Side-chain swaps in a nanobody against the ribonuclease VapC

A glutamate on a helix of the bacterial ribonuclease VapC is the landmark of the site studied here, which lies beside a patch of aromatic and aliphatic side chains. All structures and binding effects below come from computation, and none is measured.

Target sequence: MRFLLDTNACVDYLTGRYPKAVKRIQESSPEDLCLSSVVVAELRYGADHSARRRTNHARIDALLAEIECLDFDLRAAAAYGRVRAQLEAAGRPIGPNDMLIAAHALSRRLSVVTDNVAEFGRVRGLKVRNWRQ

Starting nanobody: QVQLQESGGGLVQAGGSLRLSCAASGRTAGIMSMAWFRQTPGKEREFVAAIGLLRGTTLYADSVKGRLTISRGNAKNTVSLQMNVLKPDDTAVYYCAASYTLTKEDYDYWGQGTQVTVSS

The predicted pose of the binder on its target:
């Protein structure tokens, strides 16, 4: 297990909008990929907010059948405290859910796959990959 | 938009084996699964098996459990159906299908079908 997909990376795969990102996900060993339960929460919200609620939930279900989801646990919570303190001290905030996702990845020594390199790059010690490029 | 090409059908004696293959081409981005269905004359098309294209999660109809095996092929967006201990009741046109989900129903794209005939 090496790569944690952020919410946009999952959407890229589900929609096929970014062929390079899709290809890199398909070429990865499936045991190397995972999701955070925070990412799944964002995907479920997107489906509930959409005009195609049932269809979009079914696509998320298919993704979860194919990629392991990691629960946001006590180790992730401890990492979250450190991430948030670091970012506040530096005066360089990132999105609140992005902080949870980053902390989750750090607690498991995973690289985050995201197009938002600018924000995730602010997190000290976090490896970040942009598979759109 | 997505084209599906089946191969491997034919005539086989009862108790024999066949391996069906299907390849997807065209605008395949976003396709999550491929599946096999079958249809005998005068009956509705029935689900046989499906597989997720990323990890290979499988679904099977109860009627084929243990005799038919779906797997991903070596090439991208390719699946196969290994059919063992074939019975005359397995005689049907076998269709490849593809979907944006991973279920036993509601497939978005379909192949032309390949005939499997199992003689006594």
């Amino acid at each position: 297990m090496r790569f944690l997909l952020d919410t946009n990376a999952c959407v890229d795969y589900l929609t096929g909008r970014y062929p390079k990102a899709v290809k890199r996900i398909q070429e990865s060993s499936p045991e190397d990929l995972c999701l955070s339960s925070v990412v799944v929460a964002e995907l479920r919200y997107g489906a509930d907010h959409s005009a195609r609620r049932r269809t979009n939930h079914a696509r998320i279900d298919a993704l979860l059948a194919e990629i392991e989801c990691l629960d946001f646990d006590l180790r992730a919570a401890a990492a979250y405290g450190r991430v948030r303190a670091q970012l506040e001290a530096a005066g360089r905030p990132i999105g609140p859910n992005d902080m949870l996702i980053a902390a989750h990845a750090l607690s498991r020594r995973l690289s985050v796959v995201t197009d938002n390199v600018a924000e995730f790059g602010r997190v000290r010690g976090l490896k970040v990959r942009n598979w759109r490029q | 938009q997505v084209q599906l090409q089946e191969s491997g059908g034919g005539l086989v004696q009862a108790g024999g084996s066949l391996r069906l293959s299907c390849a997807a081409s065209g605008r395949t981005a976003g396709i999550m699964s491929m599946a096999w269905f079958r249809q005998t004359p005068g009956k509705e098309r029935e689900f046989v098996a499906a597989i997720g294209l990323l990890r290979g999660t499988t679904l099977y109809a109860d009627s084929v459990k243990g005799r038919l095996t779906i797997s991903r092929g070596n090439a991208k967006n390719t699946v196969s159906l290994q059919m063992n201990v074939l019975k005359p009741d397995d005689t049907a046109v076998y269709y490849c299908a593809a979907s944006y989900t991973l279920t036993k129903e509601d497939y978005d794209y379909w192949g032309q079908g390949t005939q499997v005939t199992v003689s006594s």

Numbering runs sequentially along each chain and follows no antibody scheme. That glutamate, the target's Glu66, hydrogen-bonds with the binder's CDR2 from Leu53 to Thr57, mostly through the loop's backbone. The binder's CDR1 rests near target Tyr13 and Gly16, and its CDR3 against target Ala58, Arg59 and Ala62. Each trial alters the binder and is compared with the reference, the best design so far, which is initially the starting nanobody.

Trial 1. Glutamate in place of Thr101 is expected to weaken binding greatly. This CDR3 threonine sits against target Ala58 and Arg59, whereas the variant has no reliable modelled placement. A nearby arginine might seem to invite an acid, but the longer, charged side chain may not fit where threonine does. The swap is dropped.

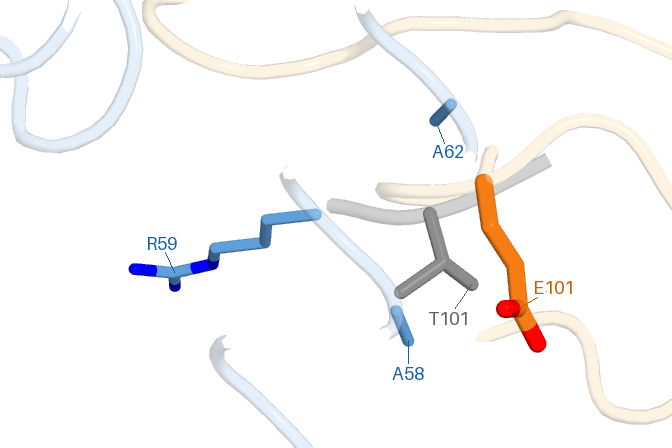
Glutamate in place of Thr101 near target Ala58, Arg59 and Ala62, with the old side chain gray, the new one orange and target residues blue. Each close-up shows one of several predicted models, with close polar atoms joined by dashes; the text counts only contacts that most of the models share.

Trial 2. Isoleucine in place of Gly30, with lysine in place of Leu54, brings a large predicted loss, and no dependable complex emerges. In the reference, Gly30 of CDR1 grazes target Tyr13, Leu14, Gly16 and Arg59, while Leu54 of CDR2 nestles against target Ile25, Glu66 and Ile67. Crowding at the first position or charge among the isoleucines could be responsible. Neither swap is kept.

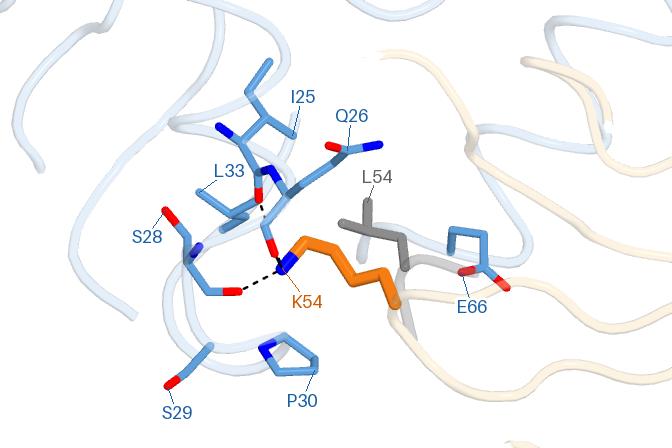
Lysine in place of Leu54, with target residues including Ile25, Leu33 and Glu66.

Trial 3. With serine in place of Gly30 and lysine in place of Gly56, predicted binding falls far behind that of the reference. The backbone of Gly56, in CDR2, hydrogen-bonds to target Glu66, but the variant cannot be positioned with confidence. The effects of the two swaps cannot be separated, and both are discarded.

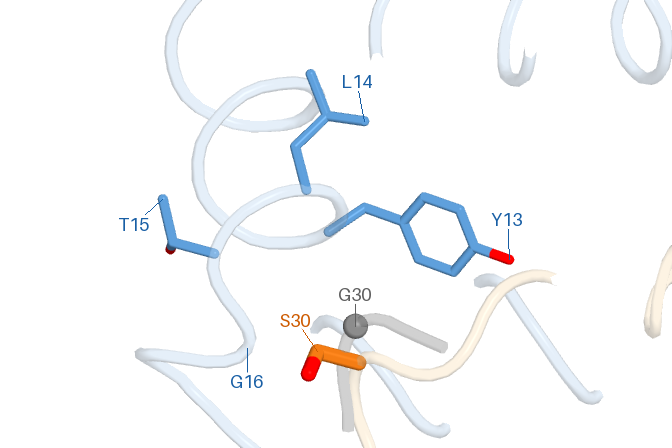
Serine in place of Gly30, beside target Tyr13, Leu14, Thr15 and Gly16.

Trial 4. Threonine in place of Gly56 leaves the modelled hold on the target much looser, with the binder's position uncertain. Glycine allows backbone angles that a branched residue resists, and the loop may need them to reach target Glu66. Gly56 stays.

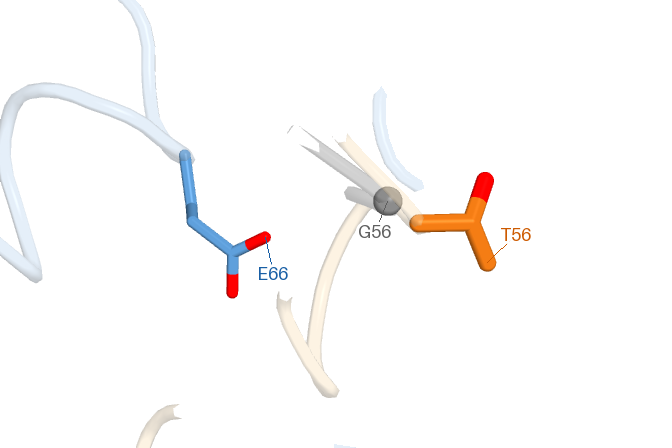
Threonine in place of Gly56, beside target Glu66.

Trial 5. Tyrosine in place of Thr101 badly hurts predicted binding and is rejected. No trustworthy arrangement replaces the threonine's contacts with target Ala58 and Arg59. The ring may be too large to lie against this part of the helix.

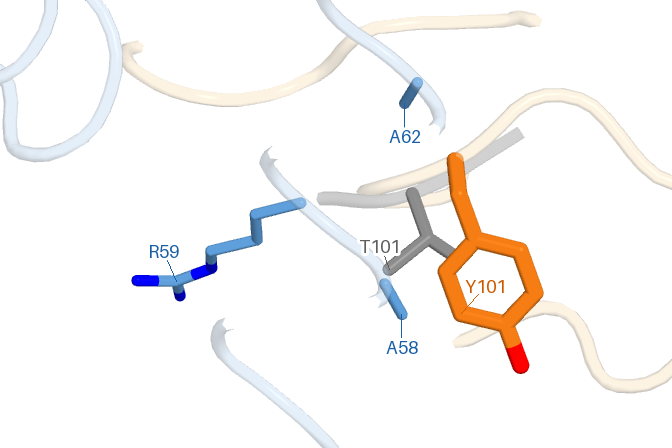
Tyrosine in place of Thr101, near target Ala58, Arg59 and Ala62.

Trial 6. Tryptophan in place of Gly56 is expected to weaken binding sharply, and the variant finds no convincing position. Since threonine also fares badly, the backbone bond to target Glu66 plausibly depends on glycine's flexibility or small size. The reference is unchanged.

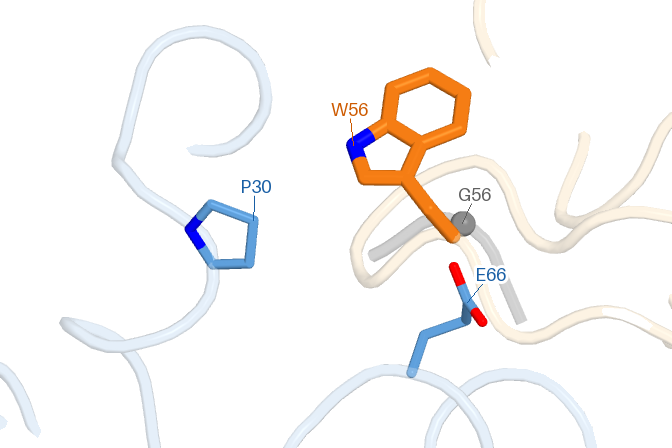
Tryptophan in place of Gly56, near target Pro30 and Glu66.

Trial 7. Alanine in place of Thr101 carries a heavy predicted cost, leaving the complex poorly defined. Excess bulk therefore cannot explain every result here. Threonine may offer a particular fit against target Ala58 and Arg59, or help to shape CDR3, and it is retained.

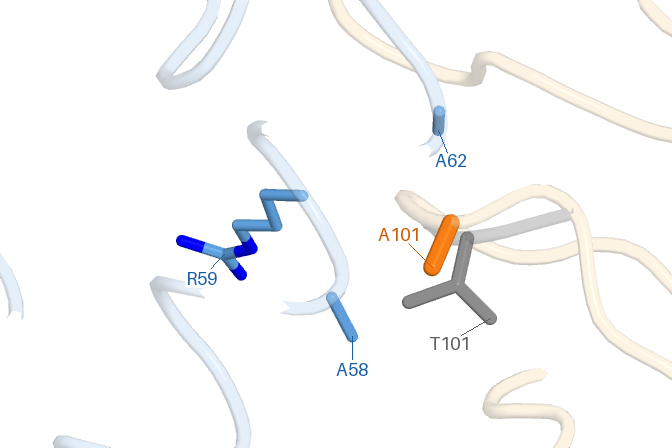
Alanine in place of Thr101, near target Ala58, Arg59 and Ala62.

Trial 8. With phenylalanine in place of Gly30, computed binding trails that of the reference by a wide margin. The variant has no reliable placement, suggesting that the glycine's light touch on target Tyr13 and Leu14 does not signal room for a ring. The swap is set aside.

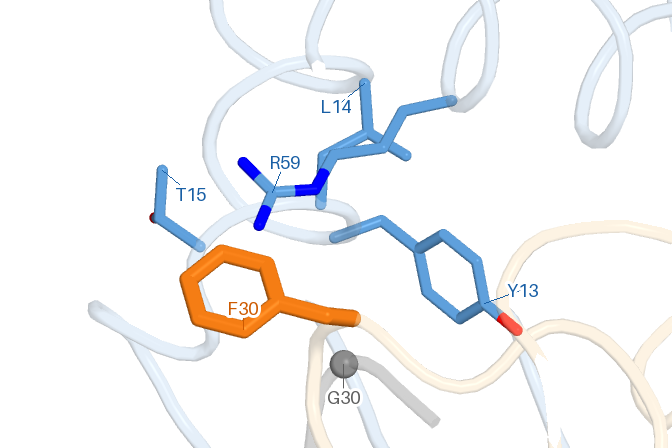
Phenylalanine in place of Gly30, among target Tyr13, Leu14, Thr15 and Arg59.

Trial 9. Threonine in place of Gly30, with glutamine in place of Gly52, greatly loosens the predicted hold. Gly52 of CDR2 only brushes target Glu66 in the reference, and the variant's contacts are uncertain. Either added side chain could disturb its loop, so neither can be singled out. Both are dropped.

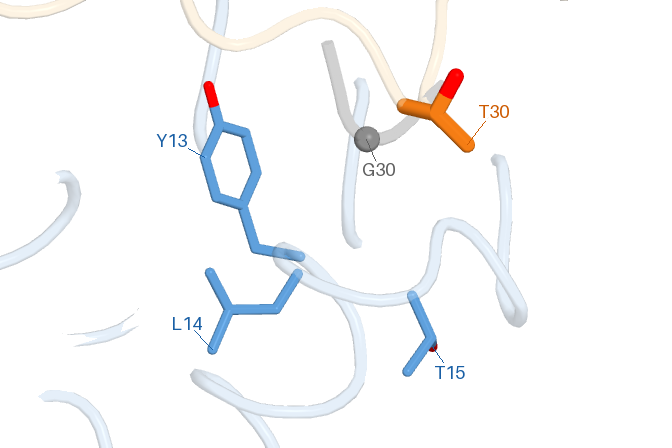
Threonine in place of Gly30 near target Tyr13, Leu14 and Thr15, with the variant overlaid on the earlier design's pose.

Trial 10. Isoleucine in place of Leu54 helps predicted binding. The side chain exchanges contact with target Ile25 for contact with Tyr13, while keeping Ile67 and the backbone bond to Glu66. Branching closer to the backbone may suit this hydrophobic patch better. The variant becomes the reference.

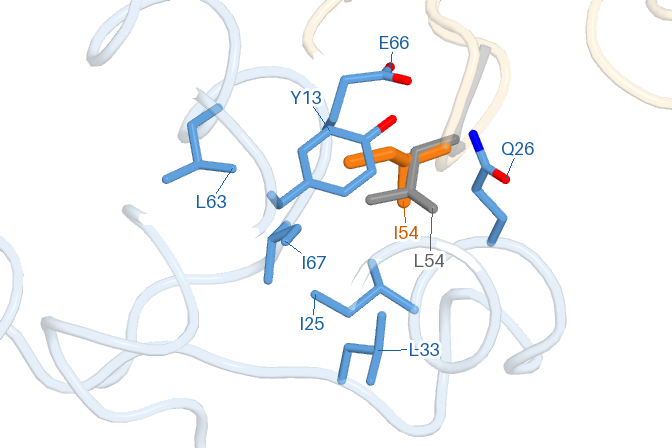
Isoleucine in place of Leu54, among target residues including Tyr13, Ile25, Glu66 and Ile67.

Trial 11. Lysine in place of Arg55 is expected to leave binding about as it is. Both CDR2 residues lie against target Pro30 and Glu66 and bond to Glu66 through the backbone, so arginine's guanidinium group appears dispensable. The reference keeps Arg55.

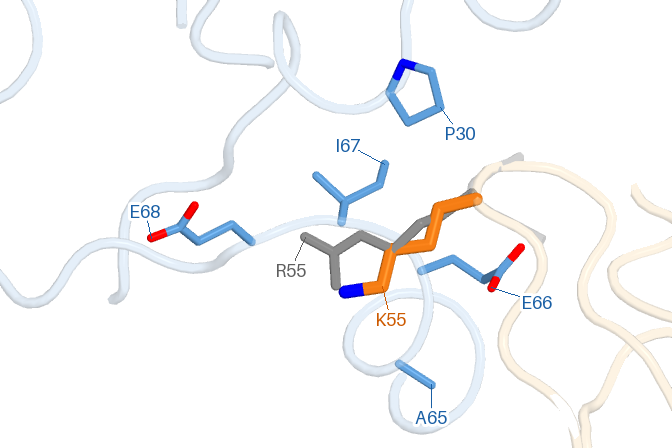
Lysine in place of Arg55, near target residues including Pro30 and Glu66.

Trial 12. Alanine in place of Gly30 produces a predicted loss. The alanine meets target Thr15, whereas the glycine skims Tyr13, Leu14 and Arg59. Even a methyl group seems to shift the loop's approach, consistent with the poor showing of every larger residue tried here. Gly30 remains.

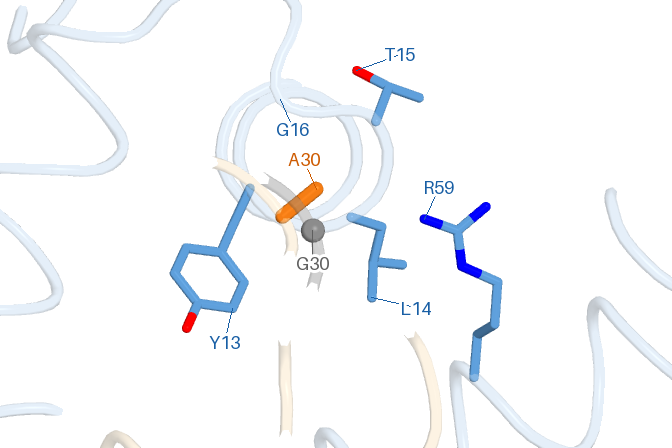
Alanine in place of Gly30, with target Tyr13, Leu14, Thr15, Gly16 and Arg59.

Trial 13. With glycine in place of Ala29, predicted binding surpasses that of the reference. This CDR1 position gives up firm contact with target Gly16 and only lightly meets Tyr13, Thr15, Gly16 and Val22. However, the backbones of the binder's Gly30 and Ile31 now hydrogen-bond to target Tyr13. Removing the methyl group probably lets the loop settle into these bonds. The swap is carried forward.

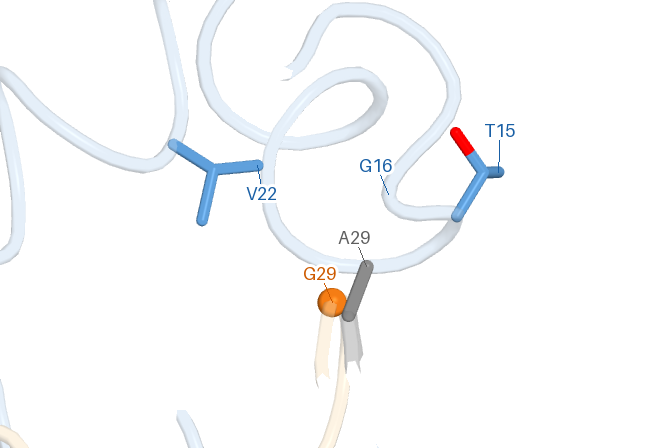
Glycine in place of Ala29, near target Thr15, Gly16 and Val22.

Trial 14. Phenylalanine in place of Ile54, with lysine in place of Arg55, tightens the modelled hold. The ring keeps target Tyr13, Glu66 and Ile67 and also reaches Ile25 and Leu33. Lys55 loses target Pro30 but adds a bond between its backbone and that of Glu66. Elsewhere, the binder's Thr28 gains a hydrogen bond to target Gln26, and Gly56 gains one to Glu66. Lysine alone was about neutral in an earlier reference, which points toward the ring without excluding a joint effect. Both swaps enter the reference.

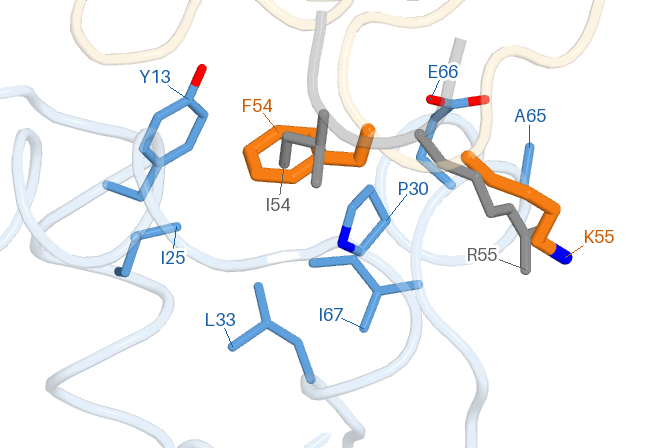
Phenylalanine in place of Ile54 and lysine in place of Arg55, with target residues including Tyr13, Ile25, Leu33 and Glu66.

Trial 15. Leucine in place of Phe54 hurts predicted binding. Leucine retains target Tyr13, Ile25, Glu66 and Ile67 but touches Gln26 instead of Leu33. The binder's Thr28 loses its bond to target Gln26, and Gly30 and Ile31 lose theirs to Tyr13. With Lys55 unchanged, the comparison isolates an advantage of phenylalanine over leucine, perhaps from filling the patch and steadying CDR1. Phe54 is kept.

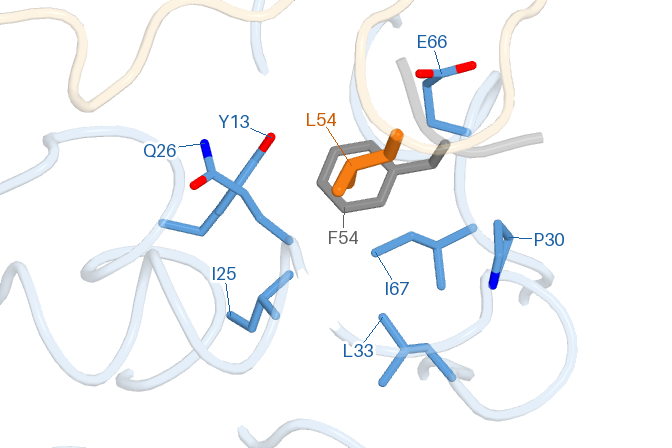
Leucine in place of Phe54, among target residues including Tyr13, Ile25, Gln26 and Leu33.

The best design overall is that of trial 14, differing from the start by Gly29, Phe54 and Lys55. Its interface is modelled with confidence, and it is predicted to bind far better than the starting nanobody.

Final nanobody: QVQLQESGGGLVQAGGSLRLSCAASGRTGGIMSMAWFRQTPGKEREFVAAIGLFKGTTLYADSVKGRLTISRGNAKNTVSLQMNVLKPDDTAVYYCAASYTLTKEDYDYWGQGTQVTVSS

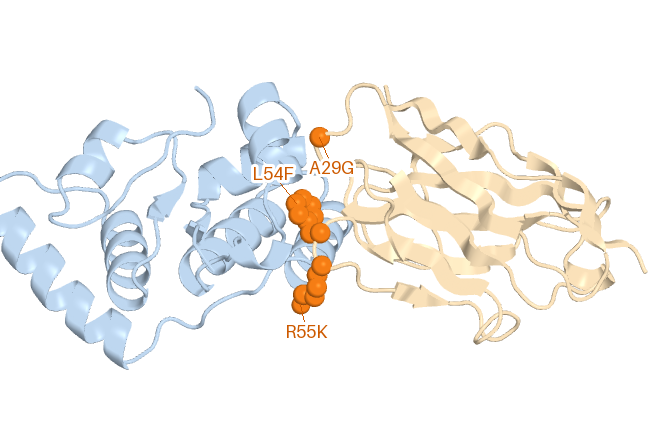
The whole final complex, with the target pale blue, the binder pale orange and side chains that differ from the start as orange spheres.

Against this target, the predictions favor a CDR2 whose backbone, from position 53 to 57, bonds to target Glu66, aided by the side chain of Thr57. They favor glycine at binder position 56 and accept lysine or arginine at 55. Binder position 54 does best with a large hydrophobic side chain, phenylalanine among those tried, spanning target Tyr13, Ile25, Leu33 and Ile67.

In CDR1, glycines at 29 and 30 are preferred, apparently letting the backbone bond to target Tyr13. The binder's Thr28 bonds to target Gln26 and its Met32 lies against Tyr13, Ala62, Leu63 and Glu66, although neither was varied. In CDR3, threonine is favored at 101, against target Ala58 and Arg59. The predictions argue against adding side chains at binder positions 30 and 56, and against glutamate, tyrosine or alanine at 101.